User: The target is the damage-inducible protein DinB from Acidobacteriota.

Target sequence: MNMFESMLNEFNQEAAVTKKVLERVPVDKLAWKPHPKSMSLGQLALHIATVPGNLAFITQSDVFDASQNNFTPPCPKDTEEINAALEQSILKVEETLKAATEETAQGHWHLMFGDKELMSTPRINVWRSIMLNHWYHHRGQLAVYLRLLDIRVPSIYGPSADENPFS

Starting binder: QSKPLTRAELRRLLKFLLWFFGIDLPPDDLEDVLEIFVRKVNKAADEKGPDGVDIFATFFEAIDEYYANN

In silico complex, binder last:
């Protein structure tokens, strides 16, 4: 099994967990925030749903120019938008990782803003750090939001107060 | 020689960097961070030229100052 098959298998397993957590998001609380300086529940949930697909998409070419896009976080209208976003994200990640070769994954990806280079790094590094690790971090934040709203928290990597996958 | 980035370009860049690094801010605080970021980028550009500005370092300095003040 090559590195990209292993990463895709990891992503698919983690996406199934993410889907379970996103399914707990109540539509009547999408605007709720745990603090005025925090994302709303809906913003966080949609961000979690879209990040893997967005990172997969922007890494499909050798160069991405961030100056051509407006990265305003949308607020979802309903939970169907969040679920649809996750499904599209899964398709994009699958497309991107299935097309990967050693050459393209280890090849440098260039992040630009107009004519300014912001970074250059092997594509695999962005997939690991931003597409996956950062995504897991935000999913952890969502579990805290669910707890604060008194919603049952699914097991993630181990038992929660509400769910023990080992029993 | 490259032209200095406008405030509108710096807003777009700031929003991208916040998204890319997973940092979320309330809408009111976006403008506060932008003011710090613009000041630091312009200072660095005055000292080193527009092409000499390290955008990632300047961004993290602006975030650090914002959190120190809030």
């Amino acid at each position: 099994m090559n590195m990209f098959e292993s990463m895709l298998n990891e992503f698919n397993q983690e996406a199934a967990v993410t889907k379970k957590v996103l399914e707990r998001v109540p539509v009547d609380k999408l605007a709720w925030k745990p603090h005025p300086k925090s994302m709303s529940l809906g913003q966080l949930a949609l961000h979690i749903a879209t990040v893997p697909g967005n990172l997969a998409f922007i890494t499909q070419s050798d160069v991405f120019d961030a100056s051509q896009n407006n990265f305003t976080p949308p607020c979802p209208k309903d939970t169907e938008e969040i679920n649809a976003a996750l499904e599209q994200s899964i398709l994009k990640v699958e497309e991107t990782l299935k097309a990967a070769t050693e050459e393209t994954a280890q090849g440098h990806w260039h992040l630009m803003f107009g004519d300014k280079e912001l970074m250059s790094t092997p594509r695999i590094n962005v997939w690991r750090s931003i597409m996956l690790n950062h995504w897991y971090h935000h999913r952890g934040q969502l579990a805290v939001y669910l707890r604060l709203l008194d919603i049952r928290v699914p097991s993630i990597y181990g038992p929660s107060a509400d769910e023990n996958p080992f029993s | 020689q490259s032209k200095p980035l406008t405030r509108a370009e710096l807003r777009r860049l700031l929003k991208f960097l916040l998204w890319f690094f997973g940092i979320d801010l309330p809408p009111d605080d976006l403008e506060d961070v932008l003011e710090i970021f613009v000041r630091k980028v312009n200072k660095a550009a005055d000292e080193k030229g527009p092409d000499g500005v390290d955008i990632f370092a300047t961004f993290f300095e602006a975030i650090d100052e914002y959190y120190a003040n809030n």

All structures and outcomes here are computed predictions rather than measurements.

What does Pro26Gln + Asp51Trp do in the binder?

Reply: Computed binding stays about level, so the start remains the running best. Neither loop residue has a steady partner beforehand. Gln26 hydrogen-bonds to target Lys33 and the Ser38 backbone, while Trp51 only grazes target Asp115 and Lys116. These new contacts bring no net gain.

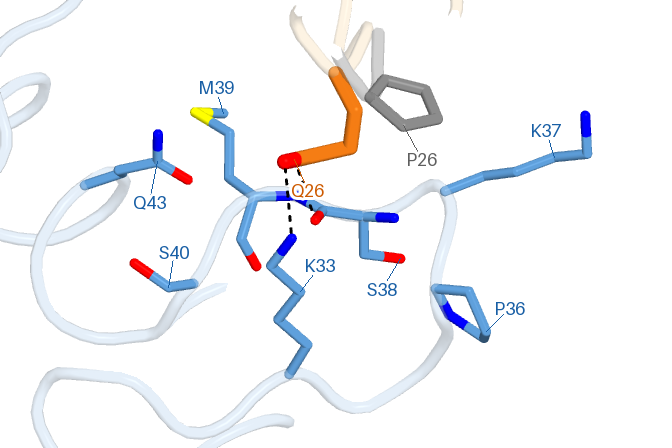
Pro26Gln near target Lys33, Lys37 and Ser38, with the old side chain gray, the new one orange and target residues blue. Only one of the repeated predictions is pictured each time, with dashes for its possible hydrogen bonds; the text follows the consensus of the predictions, so the two can differ.

User: What about Pro27Gln + Phe56Ile?

Reply: Computed binding goes up, making this the running best. In helix 3, the smaller Ile56 rests on target Leu118, whereas phenylalanine met Leu111 and Met119. Gln27 in helix 2 just reaches target Gln43. The binder also shifts, bringing its Asp24 against target Ser38. Better overall seating may explain the gain, but neither edit can be credited alone.

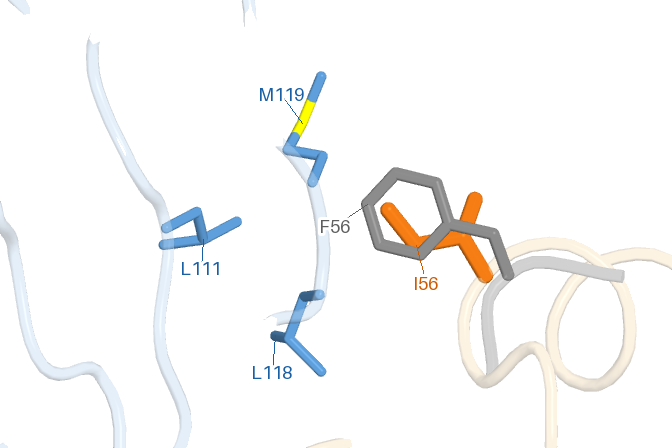
Phe56Ile beside target Leu111, Leu118 and Met119.

User: And Trp19Tyr + Asp24Tyr?

Reply: Predicted binding hardly moves, and the pair is dropped. In helix 1, Tyr19 gains hydrogen bonds to target Thr50 and Asn54 but loses tryptophan's hydrophobic contact with Leu55 and Ile58. Loop residue Tyr24 adds contacts with target Lys33 and Lys37. Gains and losses may cancel.

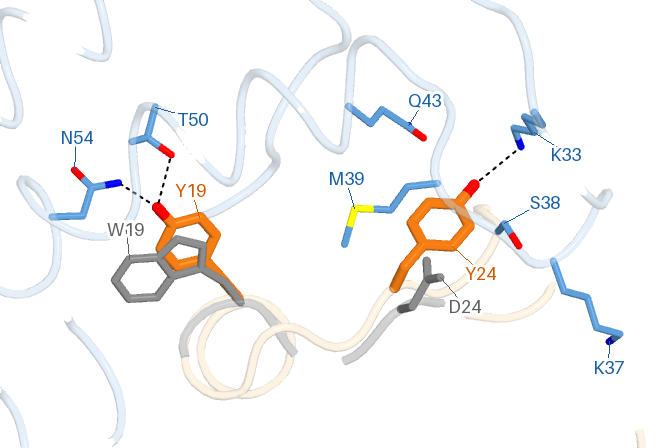
Trp19Tyr + Asp24Tyr with target Lys33, Lys37, Thr50 and Asn54.

User: How does Asp24Tyr fare alone?

Reply: It is predicted to strengthen binding and joins the running best. Aspartate's hydrogen bond to the target Met39 backbone disappears, but the ring lies along Lys37, Ser38 and Met39, probably covering that loop better. This implies that Trp19Tyr offsets the benefit in the previous design.

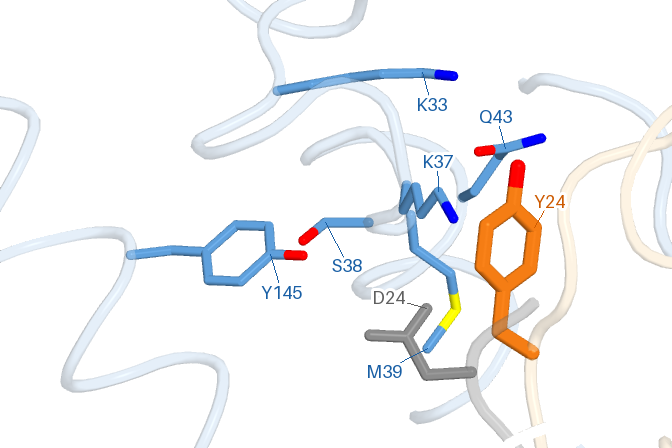
Asp24Tyr beside target Lys37, Ser38 and Met39.

User: What happens with Lys3Glu?

Reply: Computed binding is essentially unchanged, so Lys3 stays. This loop lysine only brushes target Lys116, and glutamate finds no lasting partner despite its complementary charge.

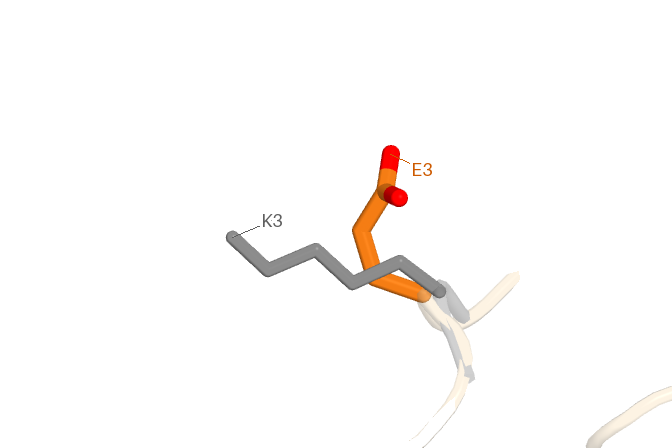
Lys3Glu, with no target residue near enough to draw.

User: And Leu13Trp + Ile55Tyr?

Reply: Computed binding goes down sharply, and neither edit is kept. Leu13 in helix 1 sits against target Phe113 and Leu118, and Ile55 in helix 3 also meets Leu118. Both larger replacements retain those partners and reach target Lys116, which loses its hydrogen bond to the binder's Pro50 backbone. Crowding is plausible, though either edit could be responsible.

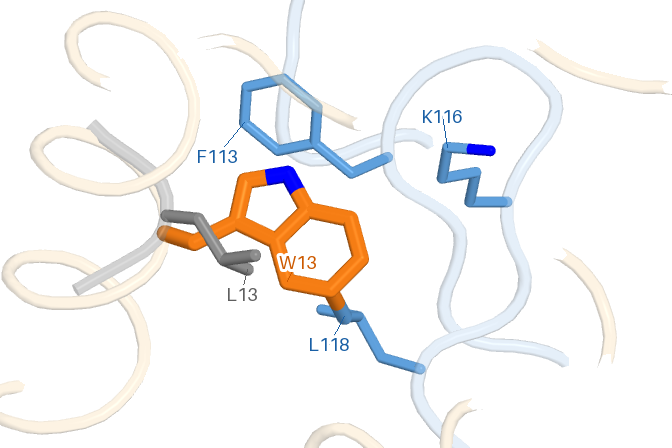
Leu13Trp among target Phe113, Lys116 and Leu118.

User: What does Phe16Asp + Phe20Val do?

Reply: It is predicted to weaken binding greatly and is discarded. From helix 1, Phe16 contacts target Phe64, Ala66, Phe71 and Leu111, while Phe20 nestles among Leu55, Ile58, Trp109, Met119, Val126 and Ile130. The edited binder cannot be placed reliably, so its contacts are unknown. A charge and a short branch probably substitute poorly for rings on this hydrophobic surface.

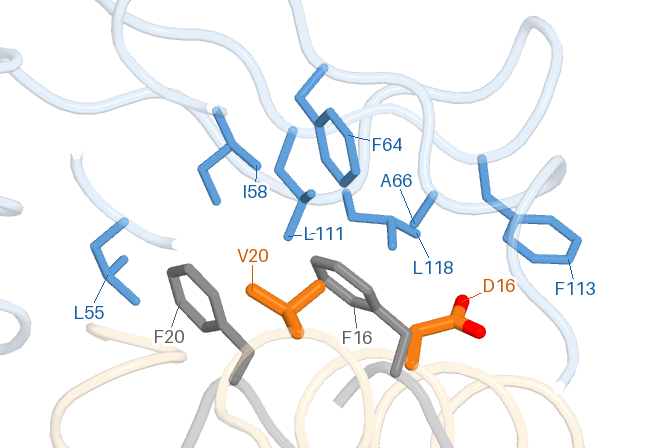
Phe16Asp + Phe20Val with target Leu55, Ile58, Phe64 and Leu111.

User: What about Phe21Ser?

Reply: Computed binding goes down, so Phe21 is retained. Either side chain at this helix 1 position merely skims target His134, leaving the loss unexplained by contacts. The ring might support the binder's own fold.

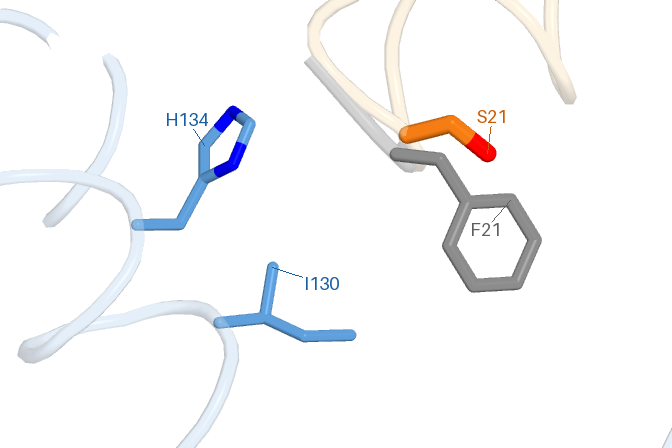
Phe21Ser near target Ile130 and His134.

User: And Phe20Trp + Asp29Glu?

Reply: This pair is predicted to weaken binding, and the running best stands. Trp20 keeps phenylalanine's partners and adds target Leu111, but binder Phe16 loses target Phe64. In helix 2, Glu29 touches target Lys37 without the salt bridge that aspartate makes. Extra bulk, the lost charge pairing or both could be the cause.

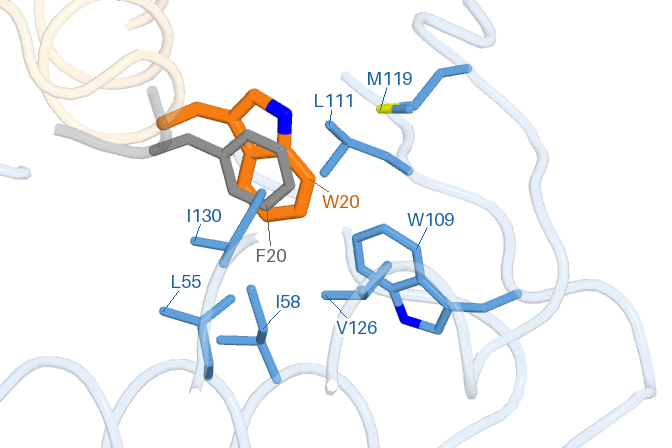
Phe20Trp among target Leu55, Trp109, Leu111 and Met119.

User: How does Pro26Glu compare?

Reply: Predicted binding holds steady, and proline stays. Both loop residues lie against target Lys37, and glutamate adds a salt bridge to it. Water may compete for these charges, leaving little benefit.

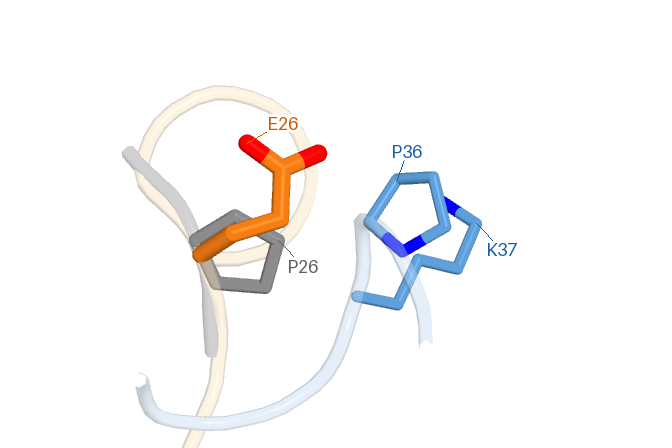
Pro26Glu beside target Pro36 and Lys37.

User: What happens with Lys15His + Phe20Ile?

Reply: Computed binding goes down a long way, so both are left behind. In helix 1, Lys15 lightly touches target Thr72, and histidine is similarly marginal at Phe71 and Thr72. Of phenylalanine's broad pocket, Ile20 retains only target Leu55. That lost packing is the likelier cause, although the edits are not separated.

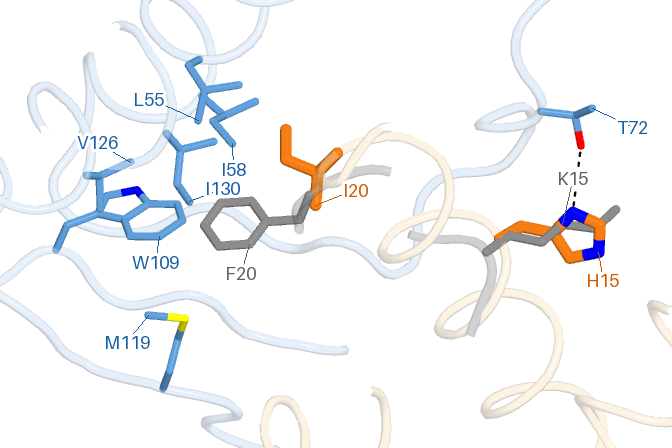
Lys15His + Phe20Ile with target Leu55, Ile58, Thr72 and Trp109.

User: And Arg12Lys?

Reply: There is no clear change in computed binding, so Arg12 remains. Lysine preserves this helix 1 position's contact with target Phe113 and adds a hydrogen bond to the Ser67 backbone, to no evident advantage.

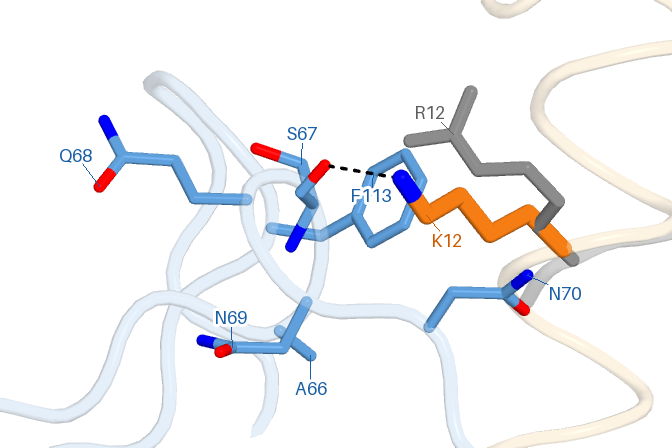
Arg12Lys near target Ser67 and Phe113.

User: What about Arg12Lys + Asp46Arg?

Reply: The design roughly matches the running best in predicted binding and is not adopted. Lys12 again reaches target Ser67. Position 46 in helix 2 has no stable target contact with either charge, which may explain why the reversal is tolerated.

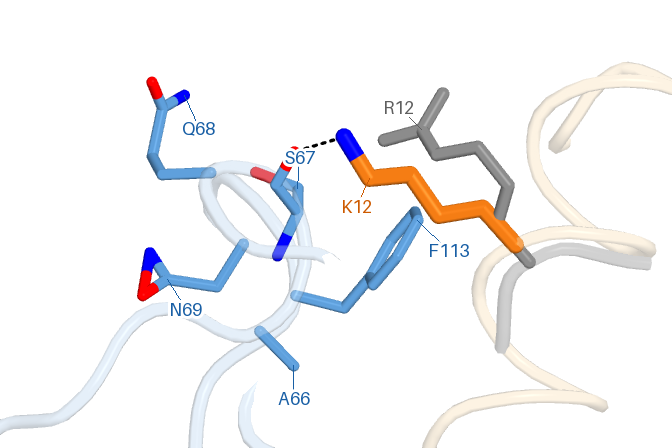
Arg12Lys with target Ala66, Ser67 and Phe113.

User: And Arg12Val + Phe21Asn?

Reply: Computed binding goes down, and the pair is set aside. Val12 still meets target Phe113, and Asn21 grazes His134 as phenylalanine does, so the contacts offer little explanation. The Phe21Ser result points toward the missing ring, but valine may contribute.

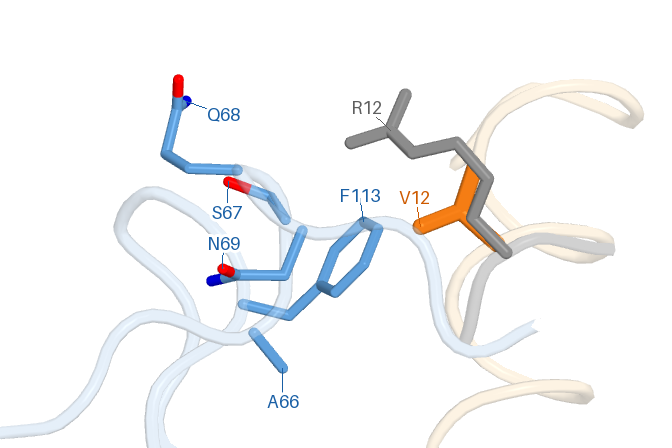
Arg12Val near target Ser67 and Phe113.

User: What does Asp32Gly + Ile55Tyr do?

Reply: It is predicted to strengthen binding and becomes the running best. Position 32 in helix 2 has no steady target partner before or after. Tyr55 keeps isoleucine's contact with target Leu118 and extends to Lys116, whose long side chain can lie against a ring. That lysine now hydrogen-bonds to the binder's backbone at Lys3 instead of Pro50. Binder Ile56 also gains target Met119, although binder Asp51 approaches the like-charged target Asp115.

Broader packing may explain the gain, but an effect of glycine cannot be excluded. Since Tyr55 is tolerated here, the earlier loss probably involves Trp13, alone or combined with it.

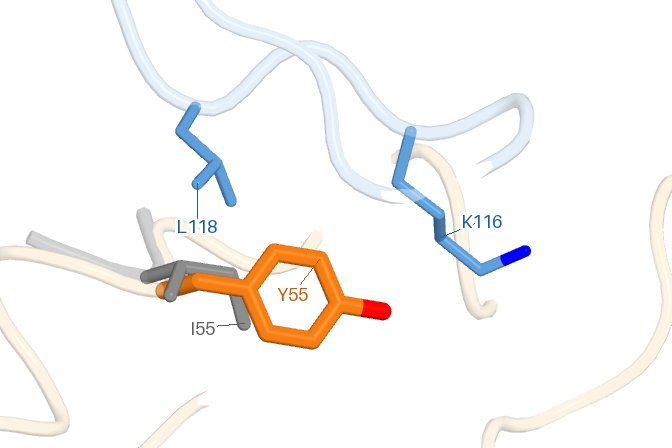
Ile55Tyr beside target Lys116 and Leu118.

User: How about Arg12Lys + Ala62Ser?

Reply: Computed binding stays about the same, and neither edit is carried forward. Lys12 adds its hydrogen bond to the target Ser67 backbone, while position 62 in helix 3 makes no persistent target contact as alanine or serine.

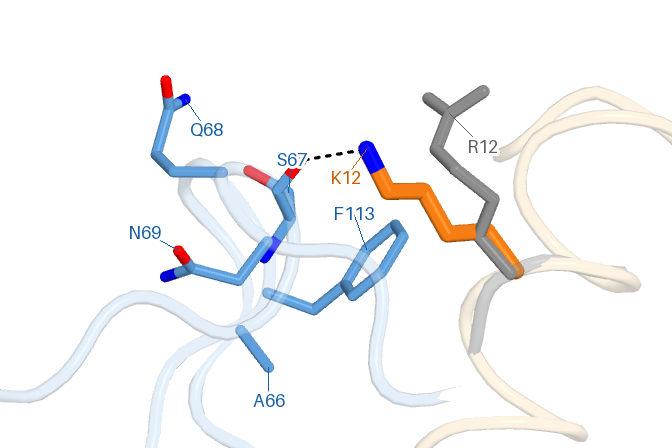
Arg12Lys alongside target Ser67, Gln68 and Phe113.

User: And Arg12Lys alone on this running best?

Reply: It leaves predicted binding much as it is, so arginine stays. Both residues lean on target Phe113, and lysine's extra bond to Ser67 again makes no discernible difference.

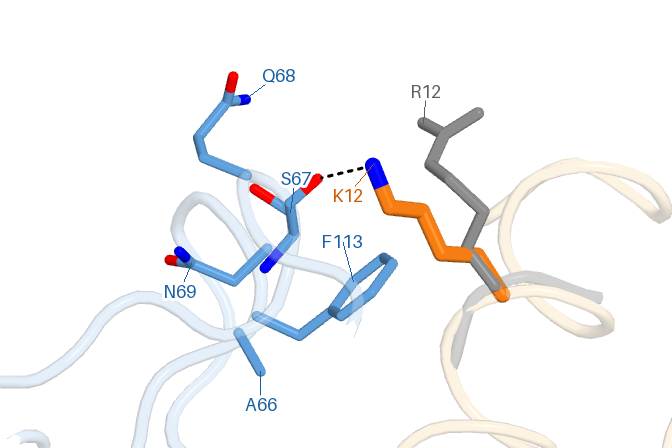
Arg12Lys with target Ser67, Asn69 and Phe113.

User: Which design is best overall, and what does this target want?

Reply: The best carries Asp24Tyr + Pro27Gln + Asp32Gly + Ile55Tyr + Phe56Ile. Its computed binding is far stronger than the start's, and its interface is confidently predicted.

Final binder: QSKPLTRAELRRLLKFLLWFFGIYLPQDDLEGVLEIFVRKVNKAADEKGPDGVDYIATFFEAIDEYYANN

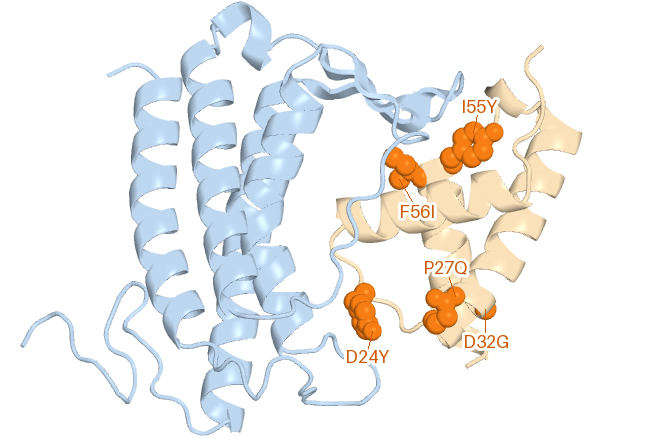
The final complex, with the target pale blue, the binder pale orange and side chains that differ from the start as orange spheres.

The predictions favor an aromatic face on binder helix 1: Phe16 against target Phe64, Phe71 and Leu111, Trp19 against Leu55, Ile58 and Phe71, and Phe20 in the pocket around Trp109, Met119 and Ile130. Alongside it, they favor hydrophobic cover for target Phe113, Lys116, Leu118 and Met119, supplied by binder Leu5, Leu13, Tyr55 and Ile56. At the target loop from Lys37 to Met39, they prefer tyrosine to aspartate at binder position 24, with binder Asp29 providing a salt bridge nearby.

They argue against replacing binder Phe21 with a small polar residue, despite its slight contact. Designs that shrink or enlarge Phe20, put a charge at 16 or place tryptophan at 13 also lose predicted binding, though each carries a second edit. Extra polar contacts from binder positions 12 and 26 bring no clear predicted benefit.